# Reading the interface between a minibinder and a HicB antitoxin

The starting design is an 82-residue minibinder that lays a short strand and parts of its helices against a bacterial HicB family antitoxin from a type II toxin-antitoxin system. All structures and outcomes here are computed predictions, untested by experiment.

Starting design: WPRRMIQFKGAFARFVEQLELFALRNGYGNPYVIELFELVKEIRENIERDFKKAFRLYMKFVKVFKKLYDENRDDIEELIRQ

Target: MSYEVQHFTICDGWINNWAVLNEDGSSEPETFATEAEAQAALDEFLAEIEEEIALGQRGEDEGYDPDEFRIVPTGAA

Computed backbone of the complex, before any changes:
Amino acid sequence: MSYEVQHFTICDGWINNWAVLNEDGSSEPETFATEAEAQAALDEFLAEIEEEIALGQRGEDEGYDPDEFRIVPTGAA
Amino acid sequence: WPRRMIQFKGAFARFVEQLELFALRNGYGNPYVIELFELVKEIRENIERDFKKAFRLYMKFVKVFKKLYDENRDDIEELIRQ
């Protein structure tokens, strides 16, 4: 049993486009063994974006709303 | 530790398709439509050369698209179903 982070889009609903960037510049989907691990990864991602905004490296209109994400078992629709 | 990202190219293509259909039906004069097409141009210019900037612009595009959607909910929902 694994978990995934989904992002809500207006056009396609909840989709799994969550990935890690590899050292060679490619990217691949990331899944998690537990819901807690998925939540920790999502929290870290959102915190990094909030830090970028606070430092002036990203505009306030270029962040994500936490409500646009959800954690579900891999393969759930 | 790995850097996380959102693979947005497919979703972006879908948003652009809906933006184009909306503009054909409702006109190109809407301020949000104008801003969205400018963002499309900027995202396309950066996606191969500066992915981080393109990703940042994509997030802004999504937020502006939501504003258009909130004002035109029925029209956009109908277009999505096509």

Binder Arg3, Met5 and Gln7 make backbone hydrogen bonds with target Leu21, Ala19 and Asn17, while binder Arg4 lies against target Trp18. The binder's helices meet target loops: binder Phe15, Phe65, Tyr69 and Ile80 gather around target Ile10 and Cys11, and binder Arg56 and Lys60 pair with target Glu62 and Asp61. This design is the first baseline, and a variant replaces the baseline only by ranking above it.

## Round 1: R56H, F65S and K66I

Together, R56H, F65S and K66I are predicted to be deleterious. In the baseline, binder Arg56 forms a salt bridge with target Glu62, and binder Phe65 and Lys66 touch target Ile10. Histidine is mostly uncharged and serine is small and polar, so both charge pairing and burial may suffer. The variant cannot be placed reliably, leaving its contacts unknown.

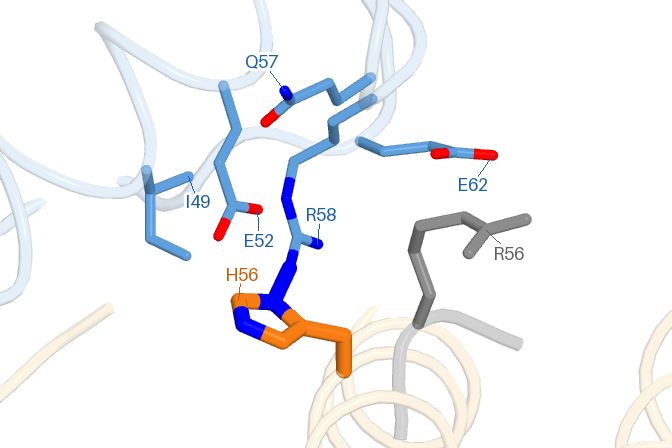
R56H near target Ile49, Glu52, Gln57, Arg58 and Glu62, with the old side chain gray, the new one orange and target residues blue. In every panel, a dashed line is a polar contact in that particular model; only those that persist from model to model count as bonds in the text.

## Round 2: R4V and K66M

The variant with R4V and K66M is a poorer predicted binder. Binder Arg4 rests on target Trp18 and Ala41 and forms salt bridges with target Glu30 and Glu44, which valine cannot do. Methionine might still cover target Ile10 as binder Lys66 does, but there is no dependable structure to check.

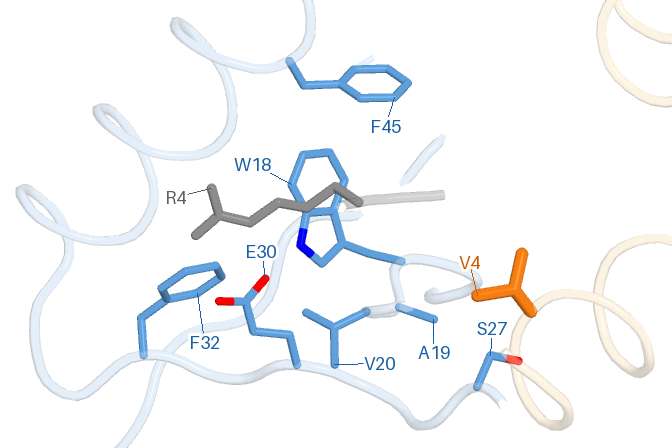
R4V laid onto the baseline pose, with target Trp18, Ala19, Val20, Ser27, Glu30, Phe32 and Phe45.

## Round 3: R4L

R4L alone is predicted to be deleterious. Although the new pose is uncertain, the cost can now be assigned to binder position 4. Leucine offers a hydrophobic surface for target Trp18 but no charge for target Glu30 and Glu44, suggesting that packing is only part of arginine's job.

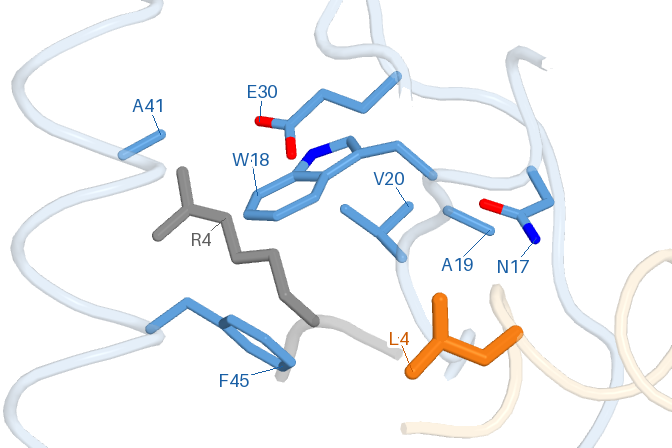
R4L laid onto the baseline pose, with target Asn17, Trp18, Ala19, Val20, Glu30, Ala41 and Phe45.

## Round 4: M5I, F15Y and K60R

Combining M5I, F15Y and K60R gives a better predicted binder, which becomes the baseline. Binder Tyr15 keeps the ring's contacts with target Thr9 and Cys11, and now also touches target Ile10 and hydrogen-bonds to its backbone. Binder Arg60, with its broad guanidinium group, pairs with target Glu62 as well as Asp61.

Binder Ile5 retains the backbone bond to target Ala19 but loses contact with target Leu21. Elsewhere, binder Arg4 lets go of target Ala41 and Glu44. The new polar contacts may outweigh these losses, though no single substitution can be credited.

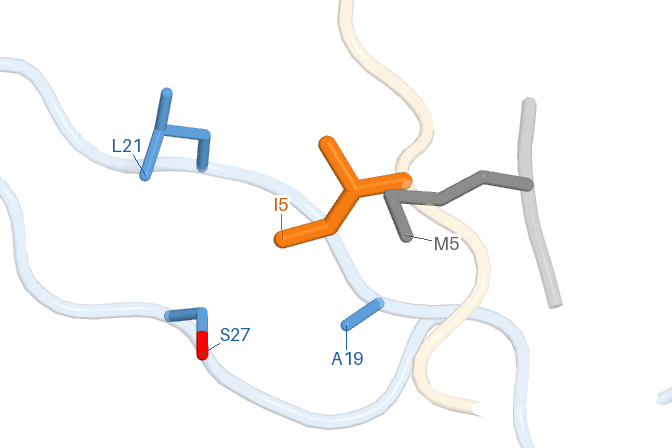
M5I beside target Ala19, Leu21 and Ser27.

## Round 5: Y69I

Y69I makes a poorer predicted binder. The ring of binder Tyr69 lies against target Ile10, and a shorter, branched isoleucine may not reach as far. This remains an inference, because the variant has no trustworthy pose.

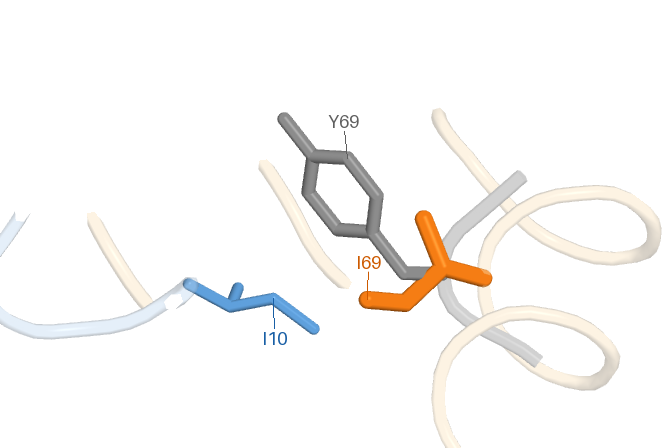
Y69I beside target Ile10.

## Round 6: I6M, Y15F and K66R

The set I6M, Y15F and K66R is predicted to be deleterious. In the baseline, binder Ile6 touches target Trp18, and binder Tyr15 and Lys66 touch target Ile10. Removing the tyrosine hydroxyl probably forfeits its hydrogen bond to the target backbone, but the complex is too uncertain to separate the substitutions.

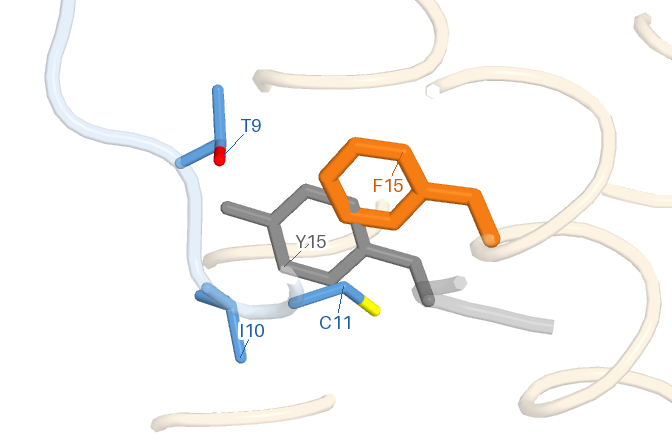
Y15F beside target Thr9, Ile10 and Cys11.

## Round 7: I6M and I80A

With I6M and I80A, the design is a much poorer predicted binder. Alanine removes most of the side chain that binder Ile80 sets against target Ile10, while methionine changes the shape facing target Trp18. Lost hydrophobic packing is a plausible cause, although neither change is isolated and no reliable pose emerges.

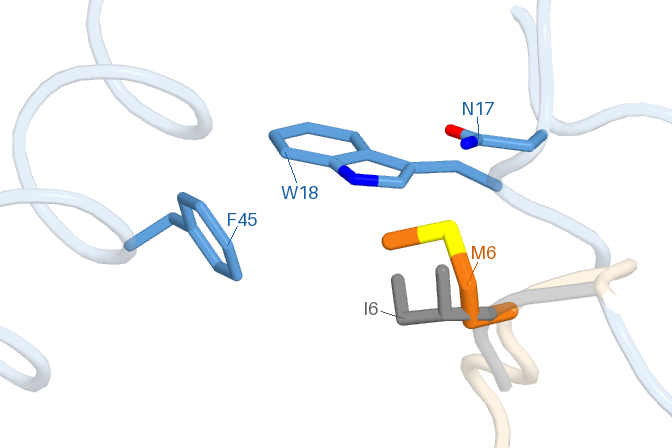
I6M beside target Asn17, Trp18 and Phe45.

## Round 8: Q7L, Y15F and K63L

Q7L, Y15F and K63L are jointly predicted to be deleterious. Each removes a polar group from a hydrogen-bonding residue: binder Gln7 bonds to target Ser27, and binder Tyr15 and Lys63 to the backbones of target Ile10 and Gly63. Any of these might matter, and the variant's placement is too doubtful to say which.

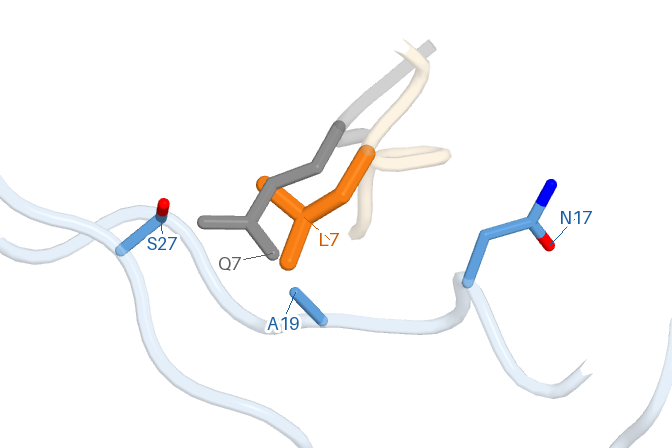
Q7L beside target Asn17, Ala19 and Ser27.

## Round 9: F55E

F55E is predicted to be strongly beneficial and is carried forward. Binder Phe55 simply rests on target Tyr64. Glutamate keeps that contact, hydrogen-bonds to the same tyrosine and forms a salt bridge with target Arg58. The likely lesson is that a site beside an aromatic ring can still favor a charged side chain when polar partners are within reach.

Farther away, binder Arg4 regains target Ala41 and Glu44, and binder Ile5 reaches target Leu21, while binder Ile6 leaves target Trp18.

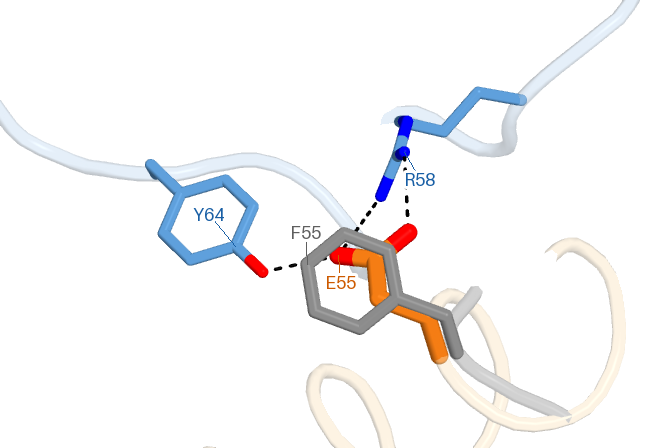
F55E beside target Arg58 and Tyr64.

## Round 10: Q7D

Q7D is predicted to be neutral, so the baseline keeps glutamine. Binder Asp7 preserves the backbone bond to target Asn17 but drops the hydrogen bond to target Ser27, which therefore appears to contribute little.

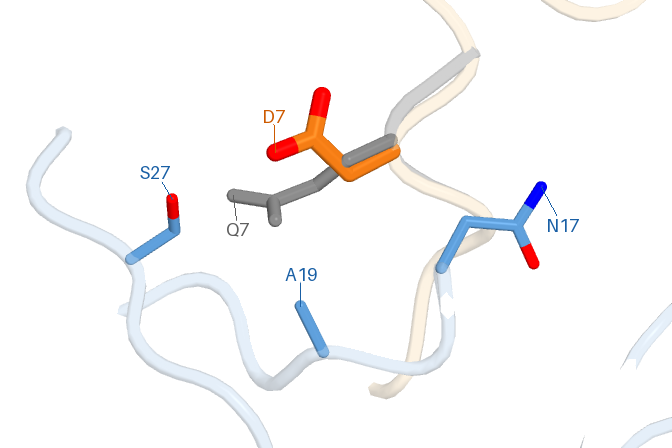
Q7D beside target Asn17, Ala19 and Ser27.

## Round 11: R4M and E55D

Pairing R4M with E55D yields a far poorer predicted binder. Binder Asp55 keeps glutamate's contacts with target Arg58 and Tyr64, whereas binder Met4 abandons arginine's partners for target Phe45 and Tyr64. The binder shifts, its Trp1 meeting target Glu48 and Ile49 as the backbone bonds to target Ala19 and Leu21 break. This points toward R4M without clearing E55D.

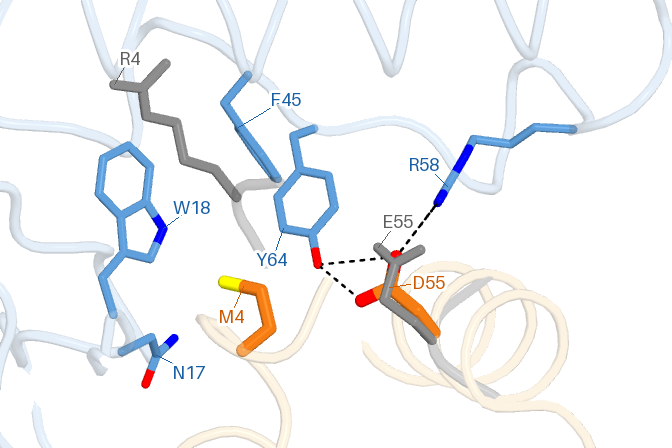
R4M and E55D, with the old binder laid onto the new pose, near target Asn17, Trp18, Phe45, Arg58 and Tyr64.

## Round 12: W1S and Q18V

W1S and Q18V together are predicted to be beneficial, and both enter the baseline. Binder Trp1 only grazes target Leu21 and Glu23, whereas serine hydrogen-bonds to target Glu44. Binder Val18 touches target Cys11 as glutamine did, and binder Phe65 now joins it, although binder Arg14 loses its salt bridge to target Asp12. The gain could reflect the new hydrogen bond, a more hydrophobic setting for the cysteine, or both.

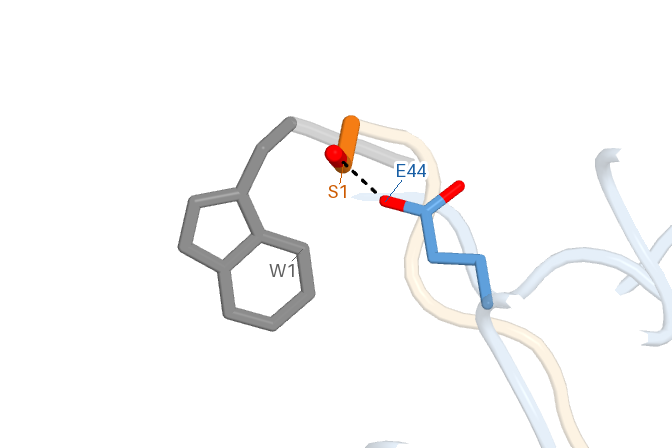
W1S, with the old binder laid onto the new pose, near target Glu44.

## Round 13: R4G, M59W and R60G

The combination of R4G, M59W and R60G is predicted to be strongly deleterious. Neither glycine holds a lasting contact, so the salt bridges to target Glu30, Glu44, Asp61 and Glu62 disappear. Glycine's flexibility may also loosen the binder's strand and helix. Binder Trp59 adds hydrogen bonds to the backbone of target Asp61 and Gly63, but any benefit is outweighed.

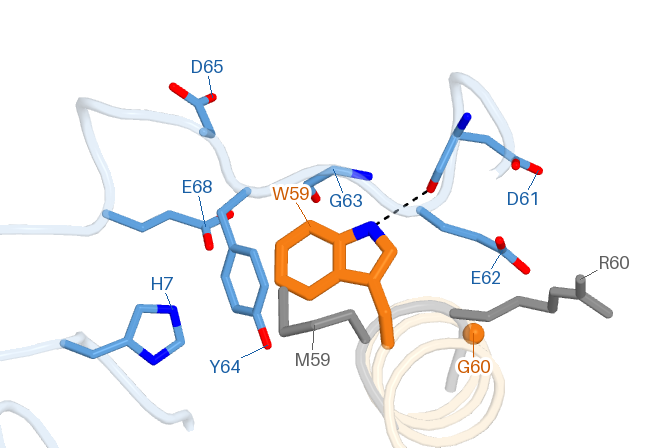
M59W and R60G near target His7, Asp61, Glu62, Gly63, Tyr64, Asp65 and Glu68.

## Round 14: R4E, R14P and R60P

R4E, R14P and R60P produce a poorer predicted binder. Binder Glu4 finds no stable partner, plausibly because target Glu30 and Glu44 repel it. Binder Pro14 loses target Cys11, and binder Pro60 touches target Glu62 without arginine's salt bridges. Both prolines sit in helices, which they may strain. In the shifted pose, binder Arg3 takes over the pairing with target Glu30 but loses its backbone bond to target Leu21.

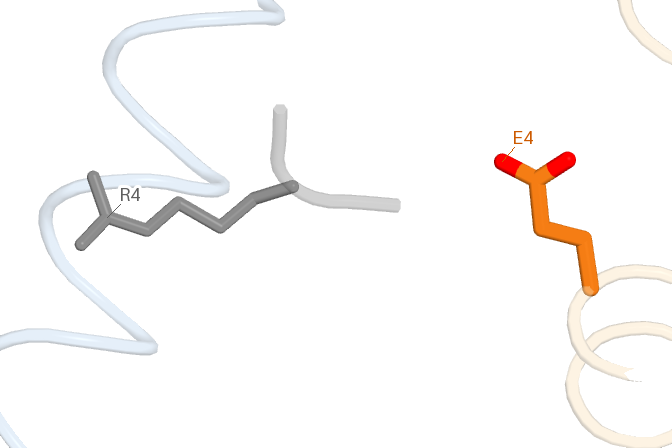
R4E, with the old binder laid onto the new pose and no target residue close enough to draw.

## Round 15: M59Y

M59Y is predicted to be deleterious. Binder Tyr59 touches target His7, Glu62 and Tyr64 just as methionine does, so its own contacts do not explain the result. However, binder Glu55 loses packing against target Tyr64, and binder Lys63 against target Glu62 and Gly63, suggesting that the rigid ring disturbs its neighbors.

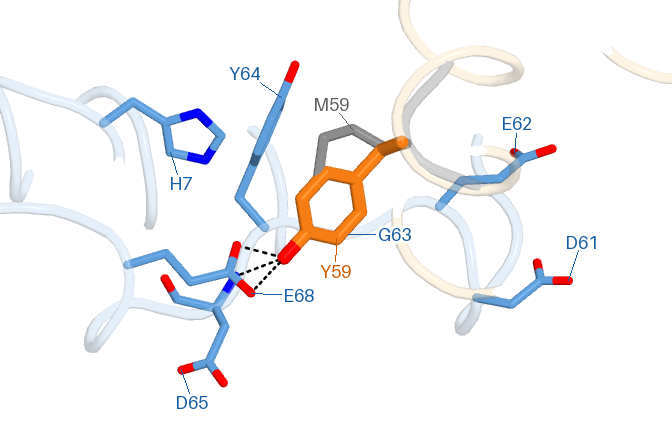
M59Y near target His7, Asp61, Glu62, Gly63, Tyr64, Asp65 and Glu68.

## Round 16: R3I

The R3I variant is a comparable predicted binder and is not adopted. Like arginine, binder Ile3 leans on target Leu21 and bonds to it backbone to backbone. Neither interaction needs a charge.

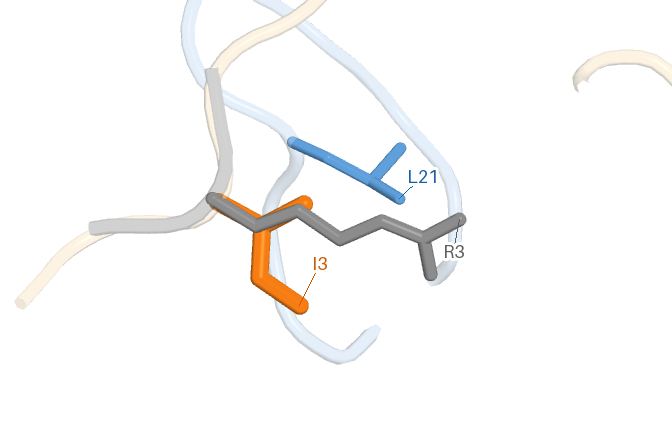
R3I beside target Leu21.

## Round 17: R3Y

R3Y is predicted to be neutral, leaving the baseline unchanged. Binder Tyr3 keeps the same packing and backbone bond with target Leu21. Since charged, branched and aromatic side chains fare alike, this position probably works mainly through its backbone.

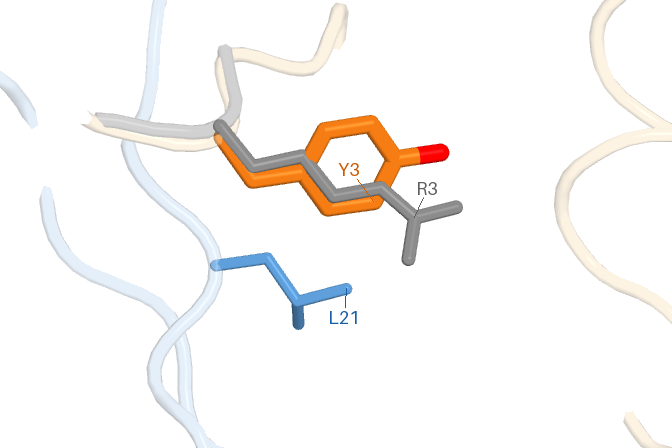
R3Y beside target Leu21.

## Round 18: L57E

L57E is predicted to be neutral and is not carried forward. Binder Leu57 only brushes target Glu62, and glutamate makes no persistent contact, as befits a position at the interface's edge. Neighboring binder Arg56 loses its salt bridge to target Glu62 at no evident cost.

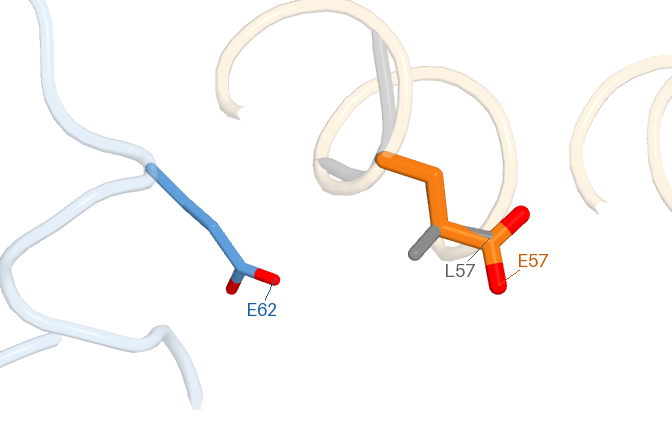
L57E near target Glu62.

## Round 19: R4K, R14P and R60L

With R4K, R14P and R60L, the variant is a much poorer predicted binder. Binder Lys4 keeps target Trp18 and Glu30 but loses target Ala41 and Glu44. Binder Leu60 touches target Asp61 without pairing with its charge, and binder Pro14 retains its contacts but may distort its helix. Binder Ser1 and Ile6 also lose contacts. The cost may be cumulative, so lysine alone cannot be blamed.

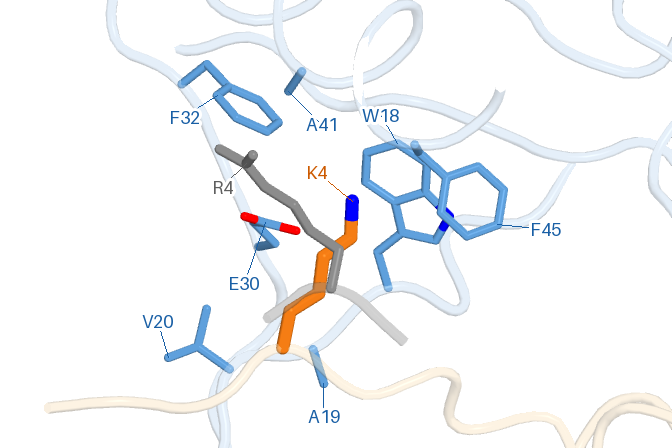
R4K near target Trp18, Ala19, Val20, Glu30, Phe32, Ala41 and Phe45.

## The final design: W1S, M5I, F15Y, Q18V, F55E and K60R

The best design overall is the baseline from round 12. It is a far better predicted binder than the start, and its interface is modelled with confidence.

Final design: SPRRIIQFKGAFARYVEVLELFALRNGYGNPYVIELFELVKEIRENIERDFKKAERLYMRFVKVFKKLYDENRDDIEELIRQ

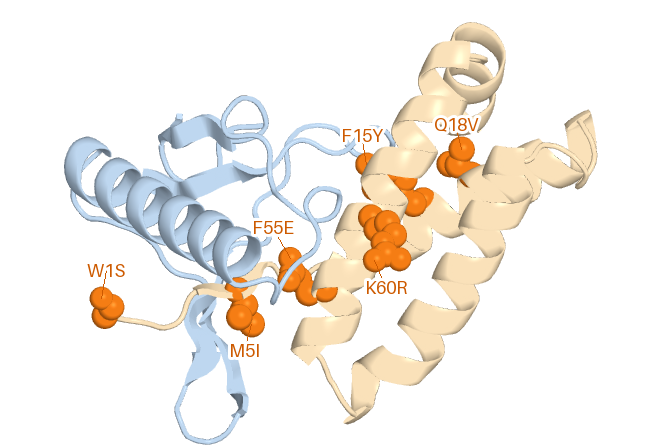
The whole final complex, with the target pale blue, the binder pale orange and side chains that differ from the start as orange spheres.

## What this target wants from a binder

Along target Asn17 to Leu21, the predictions favor intact backbone pairing through binder positions 3, 5 and 7, with some side-chain freedom at 3 and 7. Binder position 4 favors arginine, which can lie on target Trp18 while reaching target Glu30 and Glu44. Every variant replacing it ranks lower, though only leucine is tested alone.

Around target Ile10 and Cys11, the predictions favor substantial hydrophobic side chains, supplied by binder Tyr15, Val18, Phe65, Tyr69 and Ile80, with Tyr15 also bonding to the target backbone. The evidence is most direct for binder Tyr69.

Along target Arg58 to Tyr64, they favor matched charges: glutamate at binder position 55 for target Arg58 and Tyr64, the clearest single gain, and probably arginine at binder position 60 for target Asp61 and Glu62. Between them, binder position 59 does better with flexible methionine than with tyrosine.

The predictions argue against removing the charge at binder positions 4 and 60, shrinking the side chains around target Ile10 and, on the evidence of combined substitutions only, placing glycine or proline in the binder's interface strand or helices.